The binder covered a patch of strands and loops on a GreA/GreB C-terminal domain-containing transcription elongation factor protein from Pseudomonadaceae. This surface mixed glutamates and aspartates with leucine, valine and histidine side chains.

Target sequence, possibly one domain of the protein: METQRVVALIVEQLEHDRAVAHASLKAAHEAATHEESKAENKYDTRGLEAAYLADGQRRRLAEIETALAAYRNLQAGSQYAVVRVGALVLLESEGAERWVFLGPDGAGLKVTLHGAEVLVISPRSPLGAAILGMALDDEVDVNVGGRRHRYSIVHIA

Starting design, a helical minibinder of 67 residues: MLSVRERIRRRLDTIERFVSSREARAERIRRYARKLSREEVEILIEILREYGWSDEDDDGLFSYLLQ

This is the structural model for those sequences.
């Protein structure tokens, strides 16, 4: 229940990001075409700059579509014995709690459920890689920004 | 920089928060204790007594933790 609500929020955010990237791509593509039709000088780079921006948005859109496909194929469950992709996990470090969702993609996204922030991590991120396959009460050390953080897995929803 | 005692108290409070039956809490305590050193297990037992646990009422929990 809670985990499926988190997935729904992540998908909603990704769908929003897709719409933004699509609109940005359209605007950049239109600007590139417009500047090319006006250019009478081979050193006029405004169309080229717009084309570079369009290429960036095209790549971003592809990344979002890959993430959405991964989430649509995801069978998110609950009560896992070990942390796996699809798990909603409560971590504890130095007395502070942090909810994380180990997703197939979308690392860095944050969603809010019942007033609690959930950080999306993935198997490719340092924290996601460290906790994947770990069980309740396991501890992991993660080195981020030159500082070592020790996390305990205190609940798997 | 939490002390060992504070770390243990926080973990027991978390177990109580998410685990409702005394039997399931004891199992979770046994699981947690497997990650602790011997000295830390002795501290855990001191705190469990403060929290109202006992060998008599809890199927030899402390004896298990010390083996």

Every structure and every effect on binding described here was a computed prediction, and none was measured.

At the start, the binder's first helix presented R10, R11, T14, R17 and F18 to the target, with R17 forming a salt bridge to target E97. Its second helix set R28, R31, Y32 and K35 along target L136, D137 and D138. All changes below were made in the binder.

The first candidate was R7K/R28W. R7 had no steady partner, while R28 lay against target L136, formed a salt bridge with D137 and hydrogen-bonded to the backbone of V154. The pair of changes was predicted to hurt binding. The candidate could not be placed reliably on the target, perhaps because tryptophan could not replace arginine's charge, though R7K may have contributed.

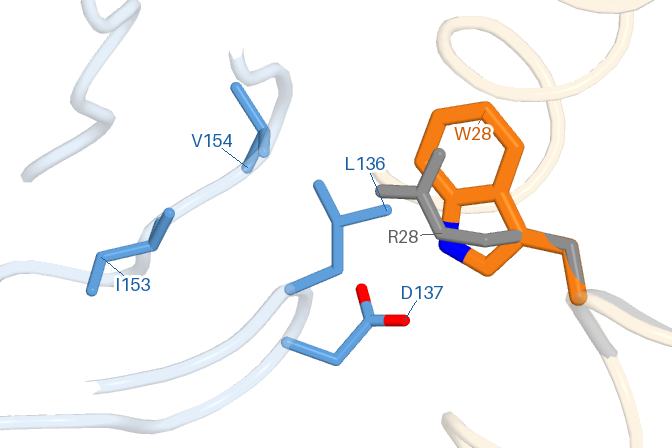
R28W near target L136, D137 and V154, with the candidate laid onto the earlier pose, the old side chain gray, the new one orange and target residues blue. Here and below, any dashes link polar atoms that lie close in one sampled model; a bond that most other predictions lack is treated as absent in the text.

Next, F18S replaced a ring that rested on target L90, W99 and H155. With F18S, predicted binding came out weaker than for the starting design. No dependable binding position emerged, and serine was probably too small and polar to cover that largely nonpolar patch.

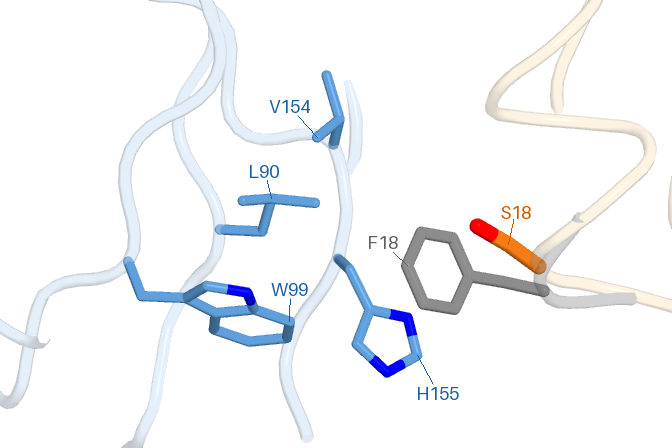
F18S beside target L90, W99, V154 and H155.

R31I/Y32R altered the second helix, where R31 touched target L136 and hydrogen-bonded to its backbone, and Y32 leaned on target D137. This mutant looked like a step backward in the prediction. Its placement was uncertain, so the contacts could not show which change mattered.

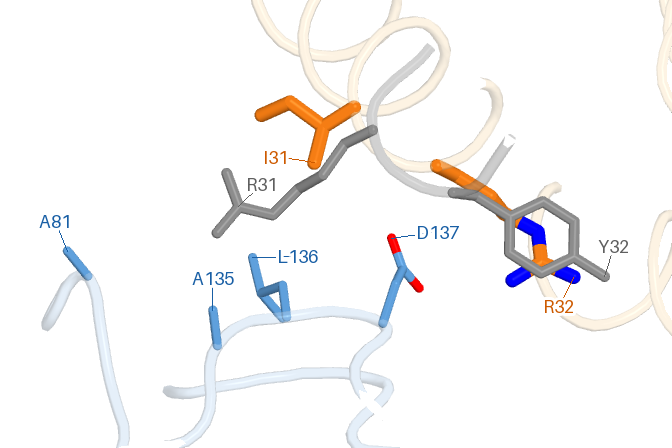
R31I/Y32R with target A81, A135, L136 and D137.

F18S/R28E changed both the ring over target L90, W99 and H155 and the arginine paired with target D137. Together the changes weakened modelled binding. No convincing complex formed, plausibly because an acid now faced an acid while the nonpolar patch lost its cover.

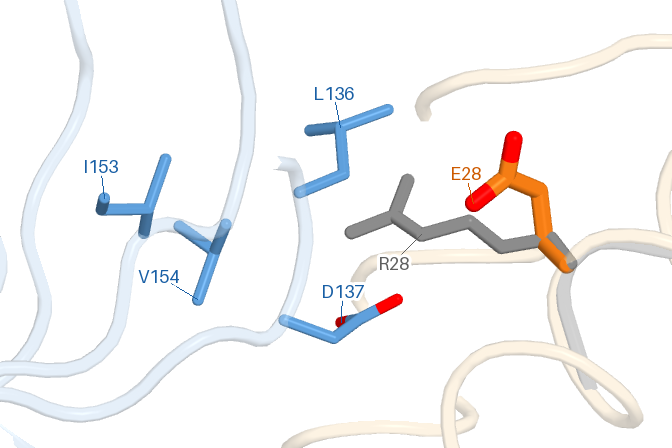
R28E, laid onto the earlier pose, near target L136, D137 and V154.

T14I, also made on the starting design, replaced a first-helix threonine that sat against target V154. With T14I, computed binding came out far stronger, and this became the best design so far. I14 still touched V154, while binder R11 lost its salt bridge to target E92. Trading a hydroxyl for more hydrocarbon probably gave the valine a better-matched neighbour.

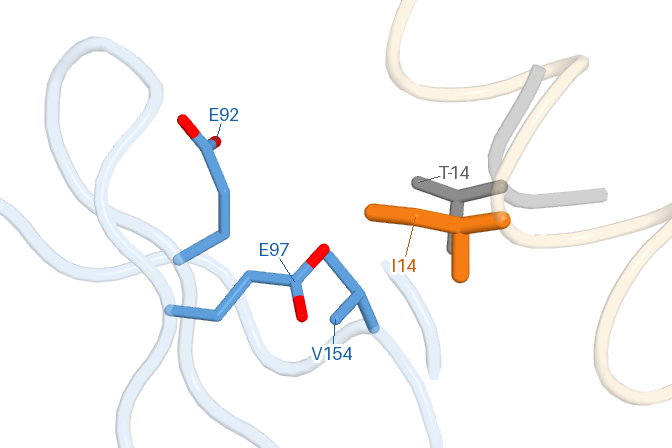
T14I among target E92, E97 and V154.

L2I/R11L was built on the T14I design. There, L2 touched target E94 and made a backbone hydrogen bond to it, while R11 paired with target D137, hydrogen-bonded to S152 and lay across V154. As modelled, the mutant looked like a large step backward. It had no trustworthy placement, possibly because leucine could make neither of R11's polar interactions.

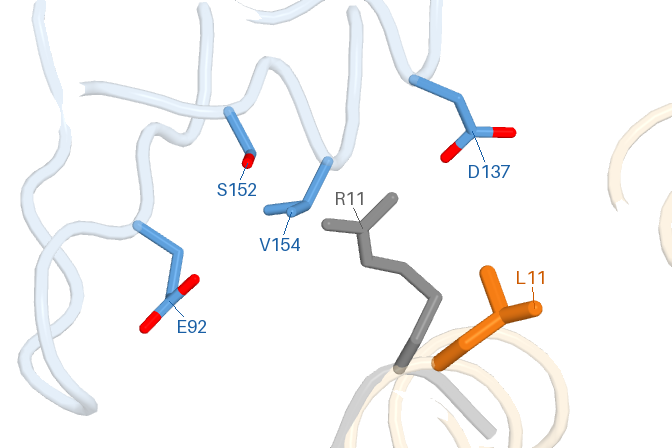
R11L with target E92, D137, S152 and V154.

R11A/F18Y shortened the arginine that reached target D137, S152 and V154, and added a hydroxyl to the ring on target L90, W99 and H155. These changes were predicted to hurt binding badly. The binder's position was left in doubt. Losing the arginine was a plausible cause, and the tyrosine could not be judged separately.

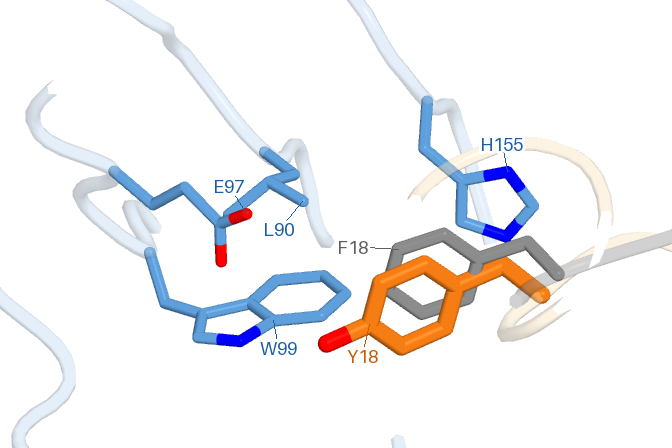
F18Y beside target L90, E97, W99 and H155.

L2M/R28M put methionines in place of the leucine at target E94 and the arginine at target L136, D137 and V154. With both, predicted binding came out far weaker than for the best design so far. The binder sat differently, with M2 lacking a steady partner and M28 against target H155. The shift suggested that R28's polar bonds had helped position the second helix.

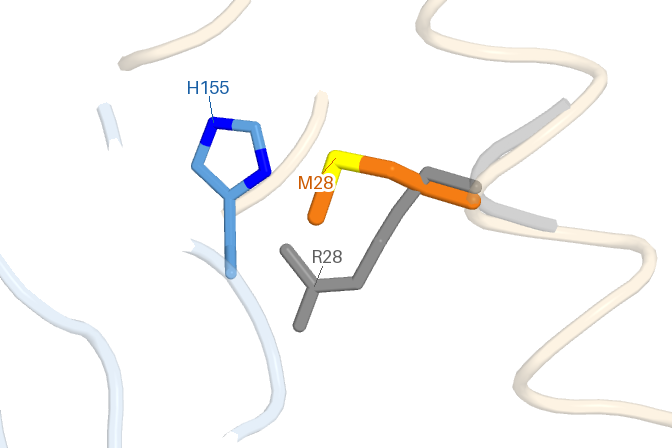
R28M near target H155, with the old binder laid onto the new pose.

K35G removed a lysine that touched target D137 and formed a salt bridge with D138. The mutant looked like a setback for computed binding. G35 made no lasting contact, and target D137 gained packing from binder R28 while losing it from Y32. The missing charge pair probably mattered, and glycine may also have loosened the helix.

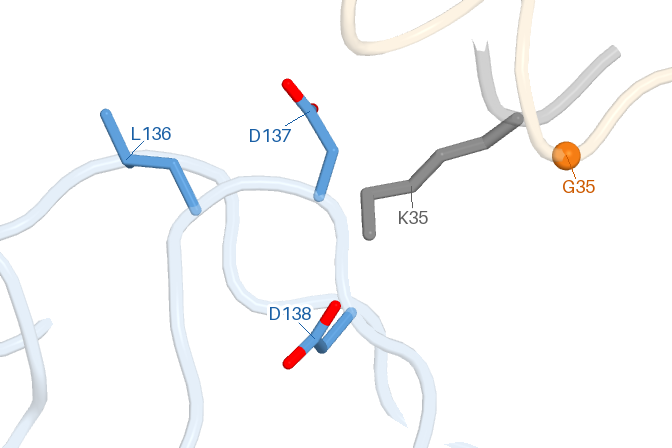
K35G alongside target L136, D137 and D138.

I47V/Y51F changed two third-helix residues, neither in steady contact with the target. The changes helped predicted binding and were carried forward with T14I. Neither new residue engaged the target, but binder R11 regained its salt bridge to target E92. Altered packing within the binder was one possible reason, though the contacts offered no direct explanation.

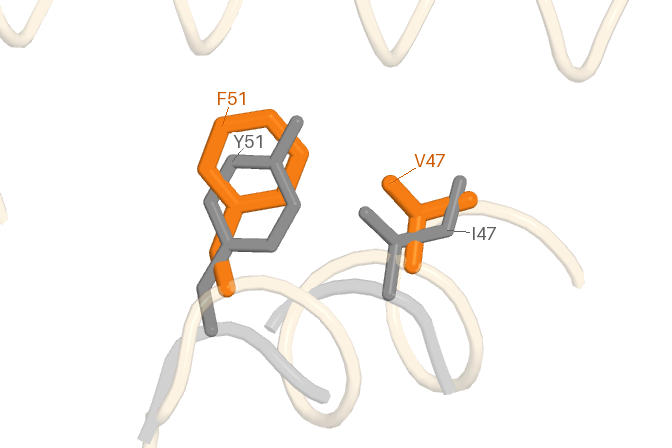
I47V/Y51F, with no target residue close enough to draw.

L2H/R11F replaced the leucine at target E94 and the arginine now reaching target E92, D137, S152 and V154. With this pair, modelled binding came out far weaker than for the best design so far. H2 still touched E94, F11 touched only D137, and binder R10 picked up a salt bridge to E92. Binder R31, Y32 and K35 all lost packing contacts, suggesting that the disturbance had spread to the second helix.

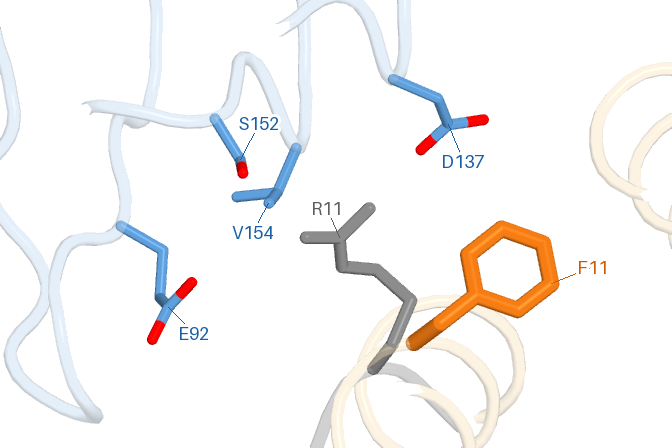
R11F among target E92, D137, S152 and V154.

R28E/Y32F reversed the charge of the arginine paired with target D137 and took the hydroxyl off the tyrosine resting on that same aspartate. In the prediction, this mutant looked like a major step backward. No reliable arrangement was found, and repulsion between E28 and the aspartate was a likely contributor.

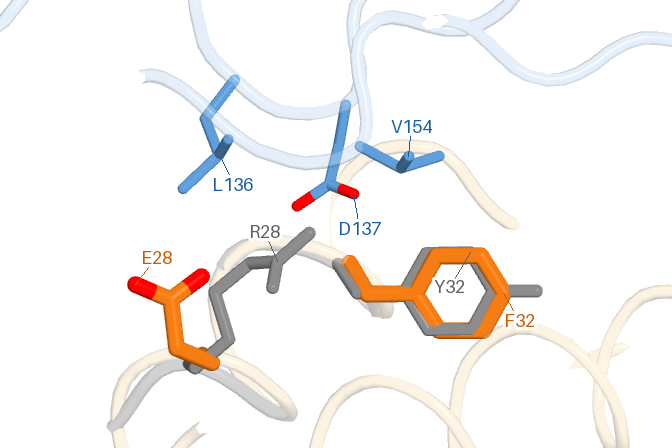
R28E/Y32F, laid onto the earlier pose, near target L136, D137 and V154.

R11A, now on its own, cut back the side chain that met target E92, D137, S152 and V154. The change was predicted to hurt binding severely. The binder could no longer be placed with confidence, which suggested that this arginine's reach, charge and hydrogen bonding anchored the first helix.

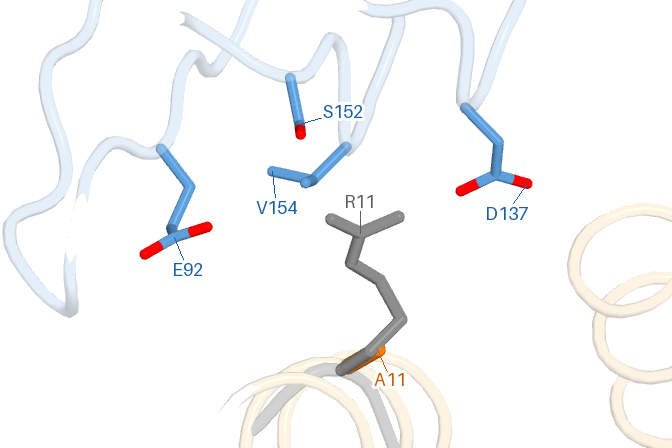
R11A, laid onto the earlier pose, with target E92, D137, S152 and V154.

R10H/R28E replaced one arginine lying against target G95 and another engaging target L136, D137 and V154. With these changes, computed binding came out far weaker than for the best design so far. The complex was poorly defined, as with every E28 candidate. That fitted charge repulsion, although R28E was never tried alone.

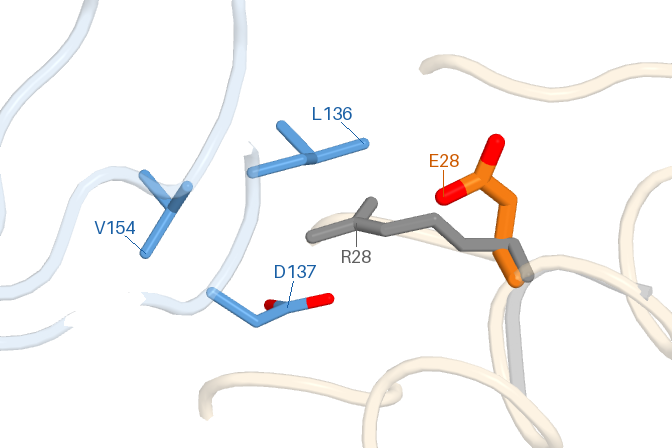
R28E, laid onto the earlier pose, beside target L136, D137 and V154.

R28K/K35I changed the arginine bonded to target D137 and the V154 backbone, along with the lysine paired with target D138. The mutant looked like a large loss in predicted binding. Its position on the target was unclear. Lysine may have lacked arginine's hydrogen-bonding geometry, but losing the charge at position 35 could also have been responsible.

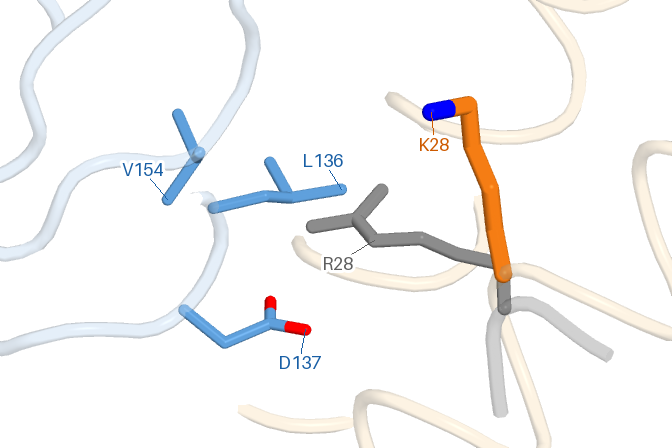
R28K near target L136, D137 and V154.

V19E/A33G changed a loop residue just after the first helix and an alanine in the second, neither with a steady target contact. The changes were predicted to help binding and were kept. E19 only grazed target L136, and G33 had no steady partner. Binder R11 lost its salt bridge to target E92, and R31 its packing against L136, so the contacts did not explain the gain.

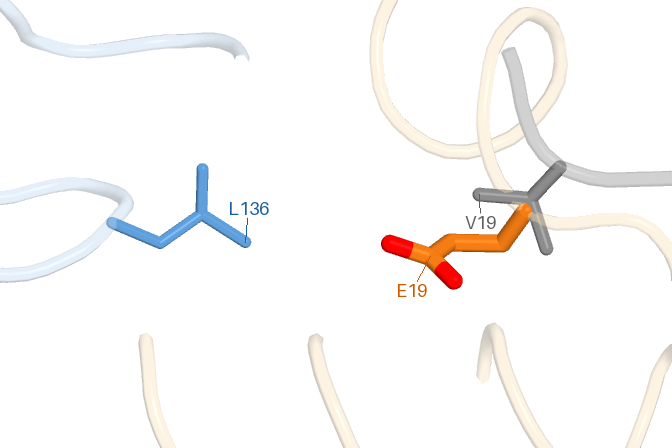
V19E near target L136.

The best design overall carried T14I/V19E/A33G/I47V/Y51F. It was predicted to bind far better than the start, and its interface was modelled with confidence.

Final sequence: MLSVRERIRRRLDIIERFESSREARAERIRRYGRKLSREEVEILIEVLREFGWSDEDDDGLFSYLLQ

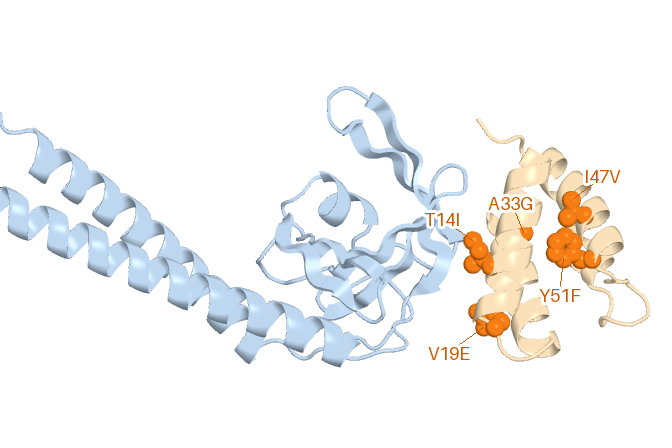
The whole final complex, with the target pale blue, the binder pale orange and the side chains that differ from the start as orange spheres.

The predictions favored a binder that covered the target's nonpolar residues and met its acids with long, positive side chains. On the first helix, that meant isoleucine at 14 against target V154, phenylalanine at 18 over L90 and H155, and arginine at 11 reaching D137 and S152, each supported by a single change. The salt bridge to target E92 seemed optional, since it came and went among the improvements. Binder R17 kept its pairing with target E97 but was never varied.

On the second helix, the predictions favored lysine at 35 for target D138 and arginine at 28 for D137 and the V154 backbone. The case for R28 rested on paired changes, as did that for keeping L2, R10 and Y32. Changes outside the main contacts could also help, for reasons that stayed unclear. The choices to avoid were small or nonpolar residues at 11, serine at 18, glycine at 35 and probably any replacement of R28, including an acid facing target D137.